Side-chain replacements in an antibody Fv against a YdhG-like protein

The target is a YdhG-like domain-containing protein from Sphingobacteriaceae, whose residues carry no prefix: MKTDFIEIFQTIRAVLQPYATLGFSNRINSETTYDLWSDKNVVIDGEKRNELYFAAVMIHKGHVGFYYMPVYAEPEMKRIFDPSLLKLLKGKSCFHIKKLDDALLGHIENALAEGYRLYKEKAWV

The starting Fv, with heavy (H:) and light (L:) chains each numbered sequentially, is: VH: QVQLQESGPGLVKPSETLSLTCTVSGFDGGDDFYHWVRQAPGKGLEWLGVIIPFGFRYYNTPFTSRLTISVDTSKNQFSLKLSSVTAADTAVYYCARGDTDNTYHWGQGTLVTVSS VL: EIVLTQSPDFQSVTPKEKVTITCRASQSVGRSLHWYQQKPDQSPKLLIKHASELASGIPSRFSGSGSGTDFTLTINSLEAEDAATYYCQQDVRNPFTFGQGTKLEIK

None of these binders has been made or tested, so all structures and binding effects are predictions.

May I ask whether G to Y at position H:30 is bad news for binding? Yes, the prediction is worse. In the starting design, this CDR-H1 glycine hydrogen-bonds to target Y67 through its backbone. The mutant cannot be placed reliably on the target, so crowding by the new ring is only a guess. The starting design remains the parent sequence.

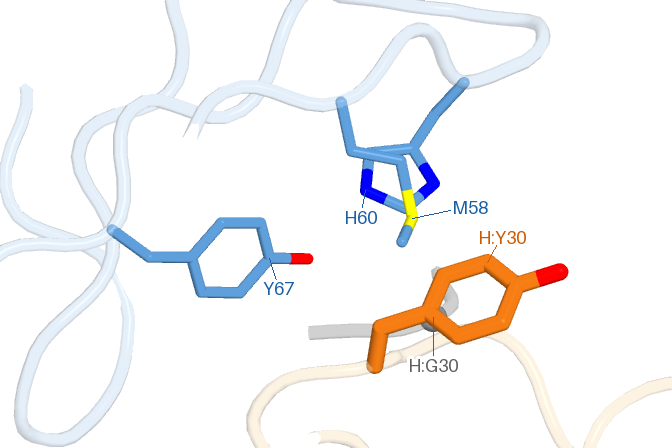
G to Y at H:30, with the old side chain gray, the new one orange, and target M58, H60 and Y67 blue. The close-ups each come from a single predicted structure, whose polar contacts are dashed; the text follows the consensus of the predictions, so the two can differ.

Is complex formation favoured or disfavoured by G to D at position H:30? Favoured, in the model. Aspartate only grazes target H63, where glycine bonded to Y67, but elsewhere H:T64 comes to rest against E47 and H:N102 gains a hydrogen bond to the G91 backbone. The benefit may therefore lie in how the whole Fv settles. This mutant becomes the parent sequence.

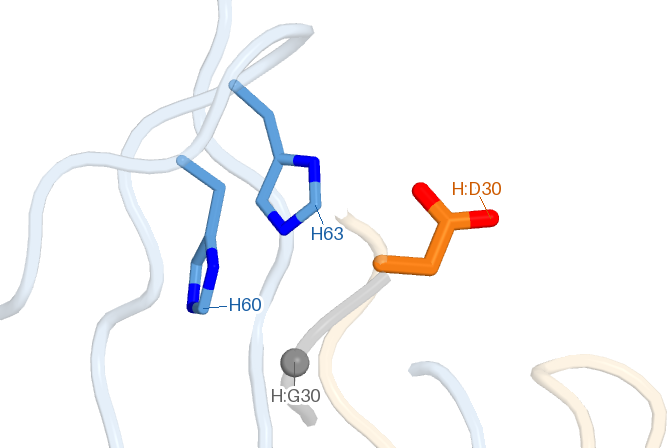
G to D at H:30, with target H60 and H63.

Tighter or looser binding after F to Y at position H:56 and N to D at position H:102? Looser, as predicted, so neither is kept. In the parent, H:F56 of CDR-H2 lies among target W37, R49, L52, Y53 and M69, while H:N102 of CDR-H3 meets G91 and K92. Burying a hydroxyl or losing an amide hydrogen-bond donor could each be costly, but the mutant yields no dependable structure to decide between them.

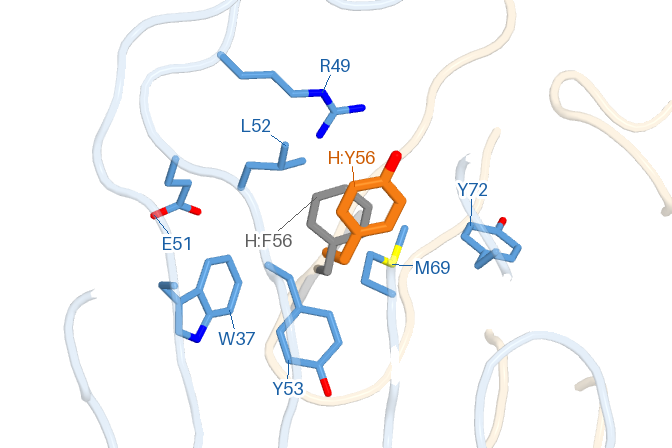
F to Y at H:56, with target W37, R49, L52, Y53 and M69.

Does the mutant with F to I at position H:56 and T to P at position H:100 retain less affinity than the parent sequence? Yes, its predicted affinity is far lower, and it is set aside. Branched isoleucine may fill the phenylalanine site poorly, and proline may constrain CDR-H3 where H:T100 touches target K90 and pairs backbones with G91. With the mutant's placement uncertain, both remain conjectures.

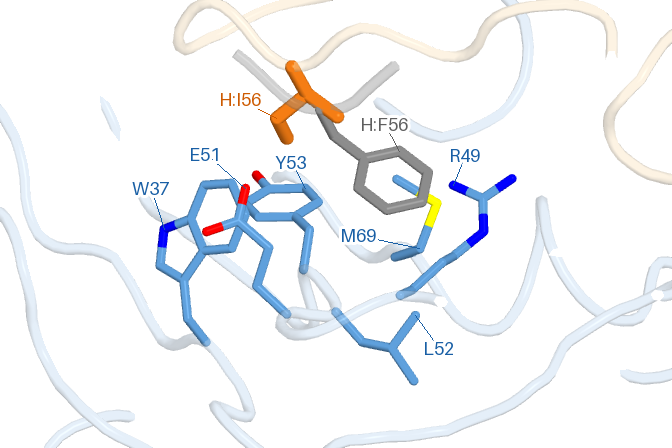
F to I at H:56, with target W37, R49, L52, Y53 and M69.

Is it bad news to combine F to L at position H:54 with F to W at position H:56? Yes, computed binding weakens, and the parent stands. H:F54 covers target T33, Y53, A56, M58 and Y67. Leucine offers that patch less surface, and tryptophan may be too large for the neighbouring site, though no trustworthy complex emerges to show either effect.

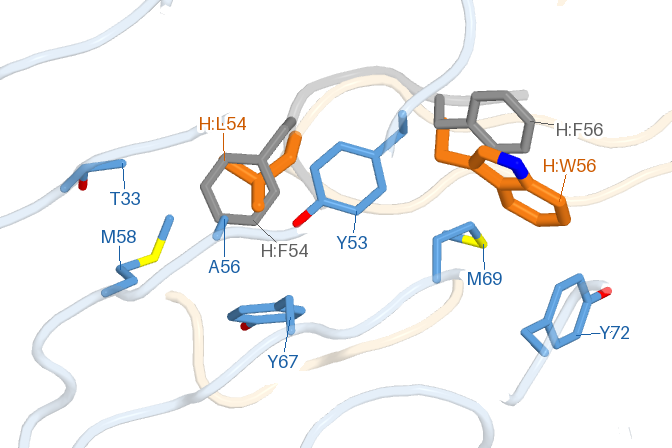
F to L at H:54 and F to W at H:56, with target Y53, A56, M58, Y67 and M69.

Does T to Y at position H:100 favour or disfavour the complex? It strongly disfavours it in the prediction, so threonine stays. The backbone hydrogen bond to target G91 holds H:T100 close to the loop bearing K90. The mutant finds no convincing binding position, plausibly because such a close approach leaves little room for a ring.

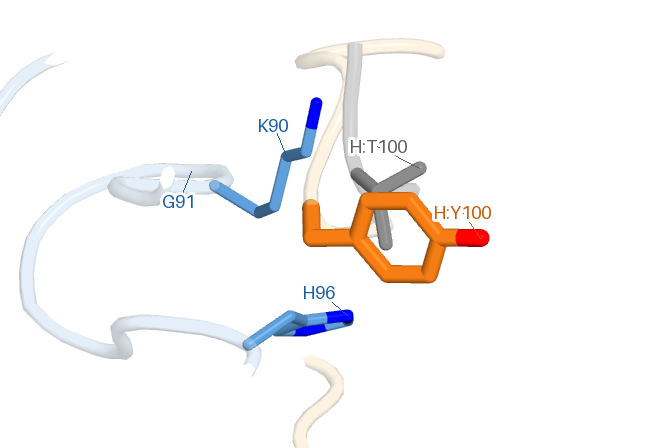
T to Y at H:100, with target K90, G91 and H96.

Tighter or looser after G to N at position H:29, P to Y at position H:53 and R to L at position L:93? Much looser, by calculation, and all are dropped. H:G29 has no consistent partner, but H:P53 rests on target Y67, and L:R93 in CDR-L3 forms a salt bridge with E74. Leucine cannot supply that charge, and replacing glycine or proline may reshape a loop. The mutant's geometry is too uncertain to divide the blame.

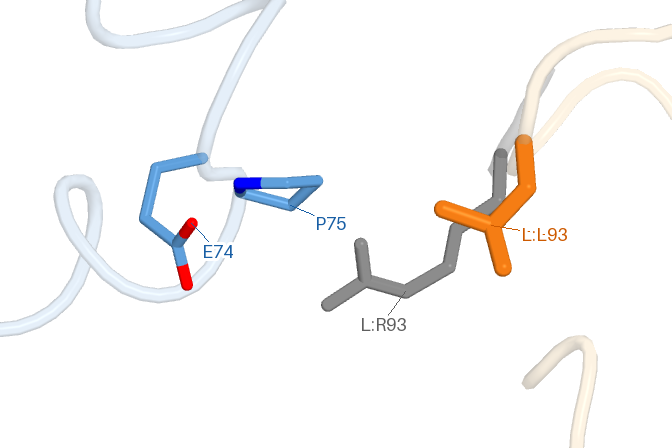
R to L at L:93, with target E74 and P75.

With F to E at position H:33 and F to Q at position L:96, does the Fv retain less affinity than its parent? No, it is predicted to hold far more. H:F33 simply lies against target K92, whereas glutamate keeps that contact and adds a salt bridge. L:F96 only brushes Y72 and K92, and glutamine still brushes K92. Pairing the lysine's charge is the likeliest explanation, although neither replacement is tried alone. Both carry forward, despite lost packing of H:D31 with Y67, H:F56 with W37 and H:T64 with E47.

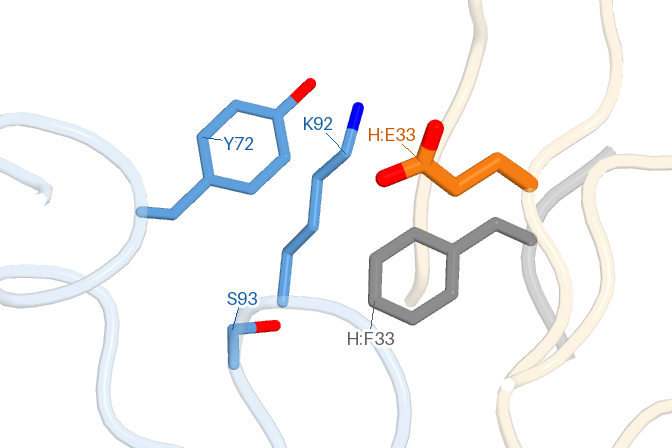
F to E at H:33, with target Y72, K92 and S93.

Would you call Y to R at position H:58, T to Y at position H:100 and D to Y at position L:91 bad news? Yes, very bad news for modelled binding, and the parent is unchanged. Arginine adds a salt bridge to target D45, which the old tyrosine merely touched. However, H:Y100 loses the backbone bond to G91, and L:Y91 gives up the aspartate's salt bridge, backbone bond and packing with K92. The Fv shifts, and new bonds from H:D32 to S93 apparently cannot compensate.

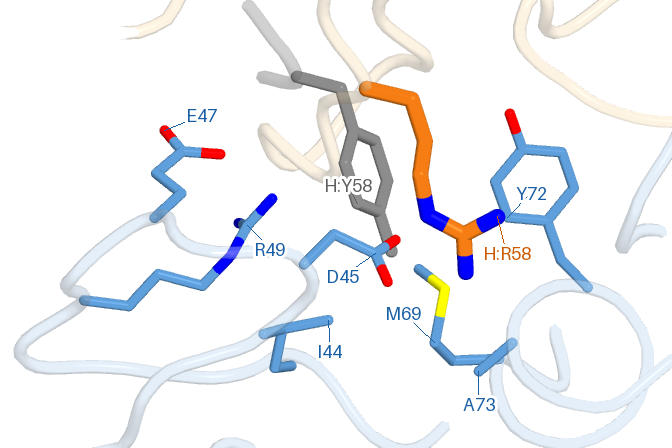
Y to R at H:58, with target I44, D45, E47 and R49.

Is complex formation favoured or disfavoured by I to L at position H:52 with F to L at position H:54? Neither; the prediction is about the same. H:L52 meets target Y72 as isoleucine does, and H:L54 keeps Y53, A56 and Y67 while losing M58. A smaller hydrophobic residue thus seems tolerable at H:54, which casts suspicion on the tryptophan in the earlier pairing. The parent sequence is retained.

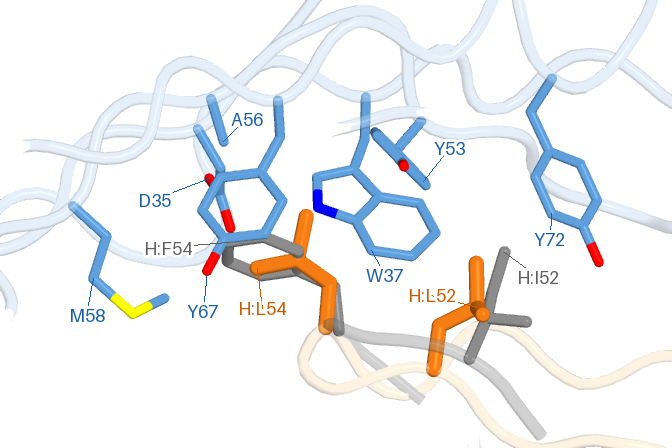
I to L at H:52 and F to L at H:54, with target Y53, A56, M58, Y67 and Y72.

Tighter or looser binding after N to P at position L:94? Looser, the model says. Asparagine hydrogen-bonds to target Y72, while proline only leans on it. H:F54 gains contact with T33, but H:N102 loses its packing against K92. The polar bond appears to be worth more here than a nonpolar contact, and asparagine stays.

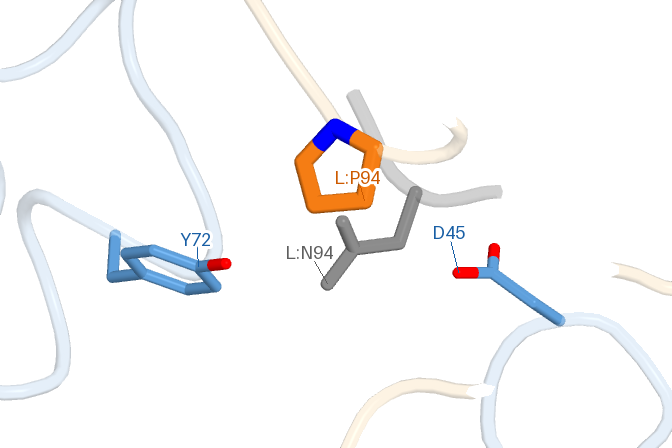
N to P at L:94, with target D45 and Y72.

Does the mutant with Y to F at position H:58 and V to Y at position L:92 retain less affinity than the parent sequence? No, its computed affinity is higher. Without the hydroxyl, the H:58 ring trades target D45 for I44, M69 and Y72, a more hydrophobic setting that should suit it. L:Y92 keeps valine's contact with P75. Nearby, H:F56 regains W37, the H:Y59 backbone bonds to E47, and L:R93 reaches P75. The replacements share the credit, and both enter the parent sequence.

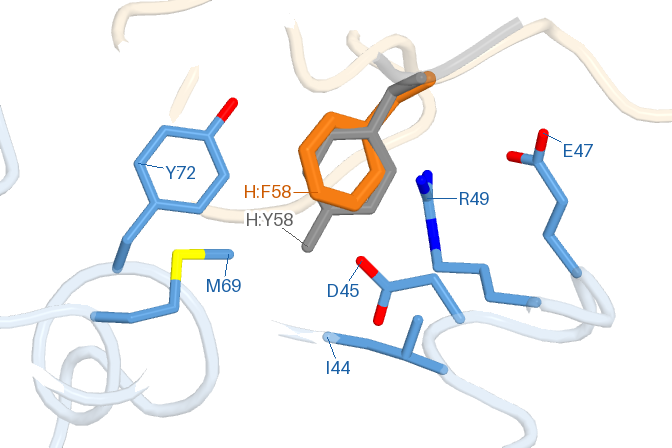
Y to F at H:58, with target I44, D45, M69 and Y72.

Is there bad news in T to P at position H:100, S to A at position L:32 and N to L at position L:94? Yes, predicted binding falls sharply, and none is kept. Proline preserves threonine's contacts with target K90 and G91, and L:32 has no steady partner either way. Leucine turns the hydrogen bond to Y72 into plain packing. Elsewhere H:F56 loses Y53, H:F58 loses Y72 and H:N102 loses its packing with G91. The local changes alone hardly explain so large a fall.

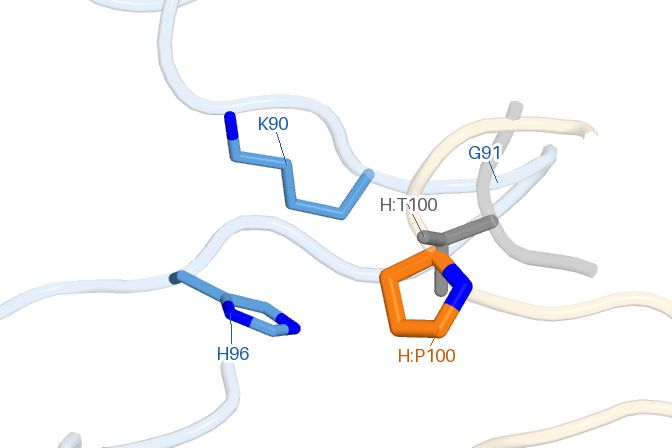
T to P at H:100, with target K90, G91 and H96.

Is the complex favoured or disfavoured by R to S at position H:57, D to G at position L:91 and Y to F at position L:92? Disfavoured, as computed, so the parent holds. Serine retains arginine's backbone bond to target R49, and L:F92 keeps P75 while adding E76 and a backbone bond to K92. But L:G91 scarcely reaches K78 and K92, and the salt bridges to K92 from both L:91 and H:E33 disappear. Losing that charge pairing probably outweighs the new contacts.

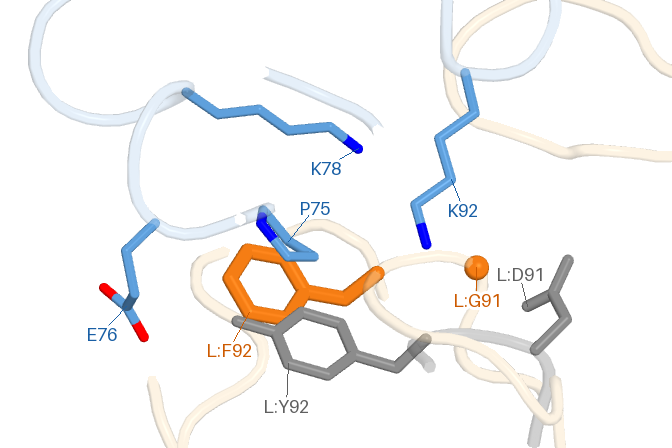
D to G at L:91 and Y to F at L:92, with target P75, E76, K78 and K92.

Tighter or looser after D to S at position H:30, V to W at position H:50 and F to L at position H:58? Far looser in the prediction, and all are discarded. Serine gives up aspartate's packing with target H60 and backbone bond to Y67 for glancing contacts. Tryptophan presses on Y72, which valine hardly reached, while leucine keeps Y72 but loses I44 and M69. The Fv moves, perhaps pushed by the bulky tryptophan, and both the H:E33 salt bridge to K92 and the H:Y59 bond to E47 break.

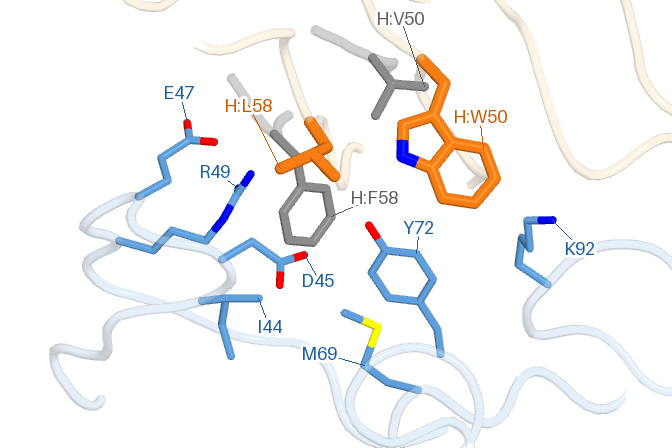
V to W at H:50 and F to L at H:58, with target I44, E47, M69, Y72 and K92.

Does the Fv retain less affinity with D to E at position H:31, F to M at position H:56 and Y to H at position H:59? No, it is expected to hold more, and all are adopted. H:D31 hydrogen-bonds to target H96, whereas the longer glutamate also bonds to H60 and H63. Flexible methionine keeps W37, L52 and Y53, exchanging E51 and M69 for R49. Histidine keeps the backbone bond to E47 and adds a side-chain bond and packing there. H:D30 also gains M58, and H:Y104 bonds to K92. Better polar reach may explain the gain, but no replacement is isolated.

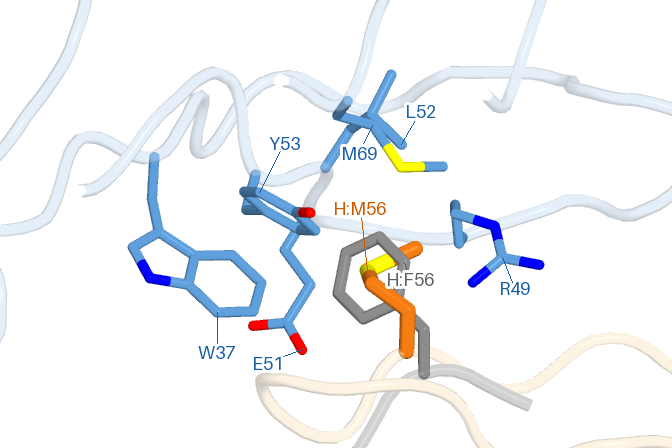
F to M at H:56, with target W37, R49, L52 and Y53.

This mutant is the best of the series, with predicted binding far better than at the start. It carries H:D30, H:E31, H:E33, H:M56, H:F58, H:H59, L:Y92 and L:Q96, and reads: VH: QVQLQESGPGLVKPSETLSLTCTVSGFDGDEDEYHWVRQAPGKGLEWLGVIIPFGMRFHNTPFTSRLTISVDTSKNQFSLKLSSVTAADTAVYYCARGDTDNTYHWGQGTLVTVSS VL: EIVLTQSPDFQSVTPKEKVTITCRASQSVGRSLHWYQQKPDQSPKLLIKHASELASGIPSRFSGSGSGTDFTLTINSLEAEDAATYYCQQDYRNPQTFGQGTKLEIK

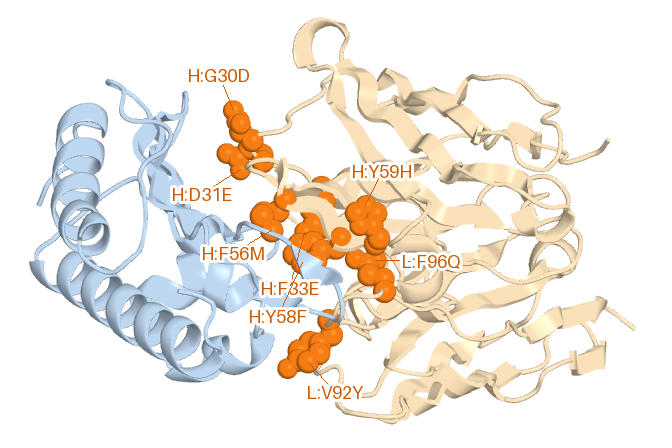
The final complex, with the target pale blue, the binder pale orange, and side chains that differ from the start as orange spheres.

What, then, does this target want from a binder? The predictions favour acidic side chains at H:33 and L:91 around target K92, and arginine at L:93 opposite E74. They favour a hydrophobic CDR-H2 face over Y53, Y67, M69 and Y72, with isoleucine or leucine at H:52, proline at H:53, phenylalanine or leucine at H:54, methionine or phenylalanine at H:56, and phenylalanine at H:58. Around that face they favour polar residues: aspartate at H:30, glutamate at H:31 for the target's histidines, histidine at H:59 for E47, asparagine at L:94 for Y72, and a compact threonine at H:100, whose backbone pairs with G91.

The predictions argue most directly against tyrosine at H:30 or H:100 and proline at L:94, each tried alone. From combined replacements, and so less certainly, they also discourage tyrosine, isoleucine or tryptophan at H:56, large rings at H:50 or H:53, and removing the charges that face target K92 and E74.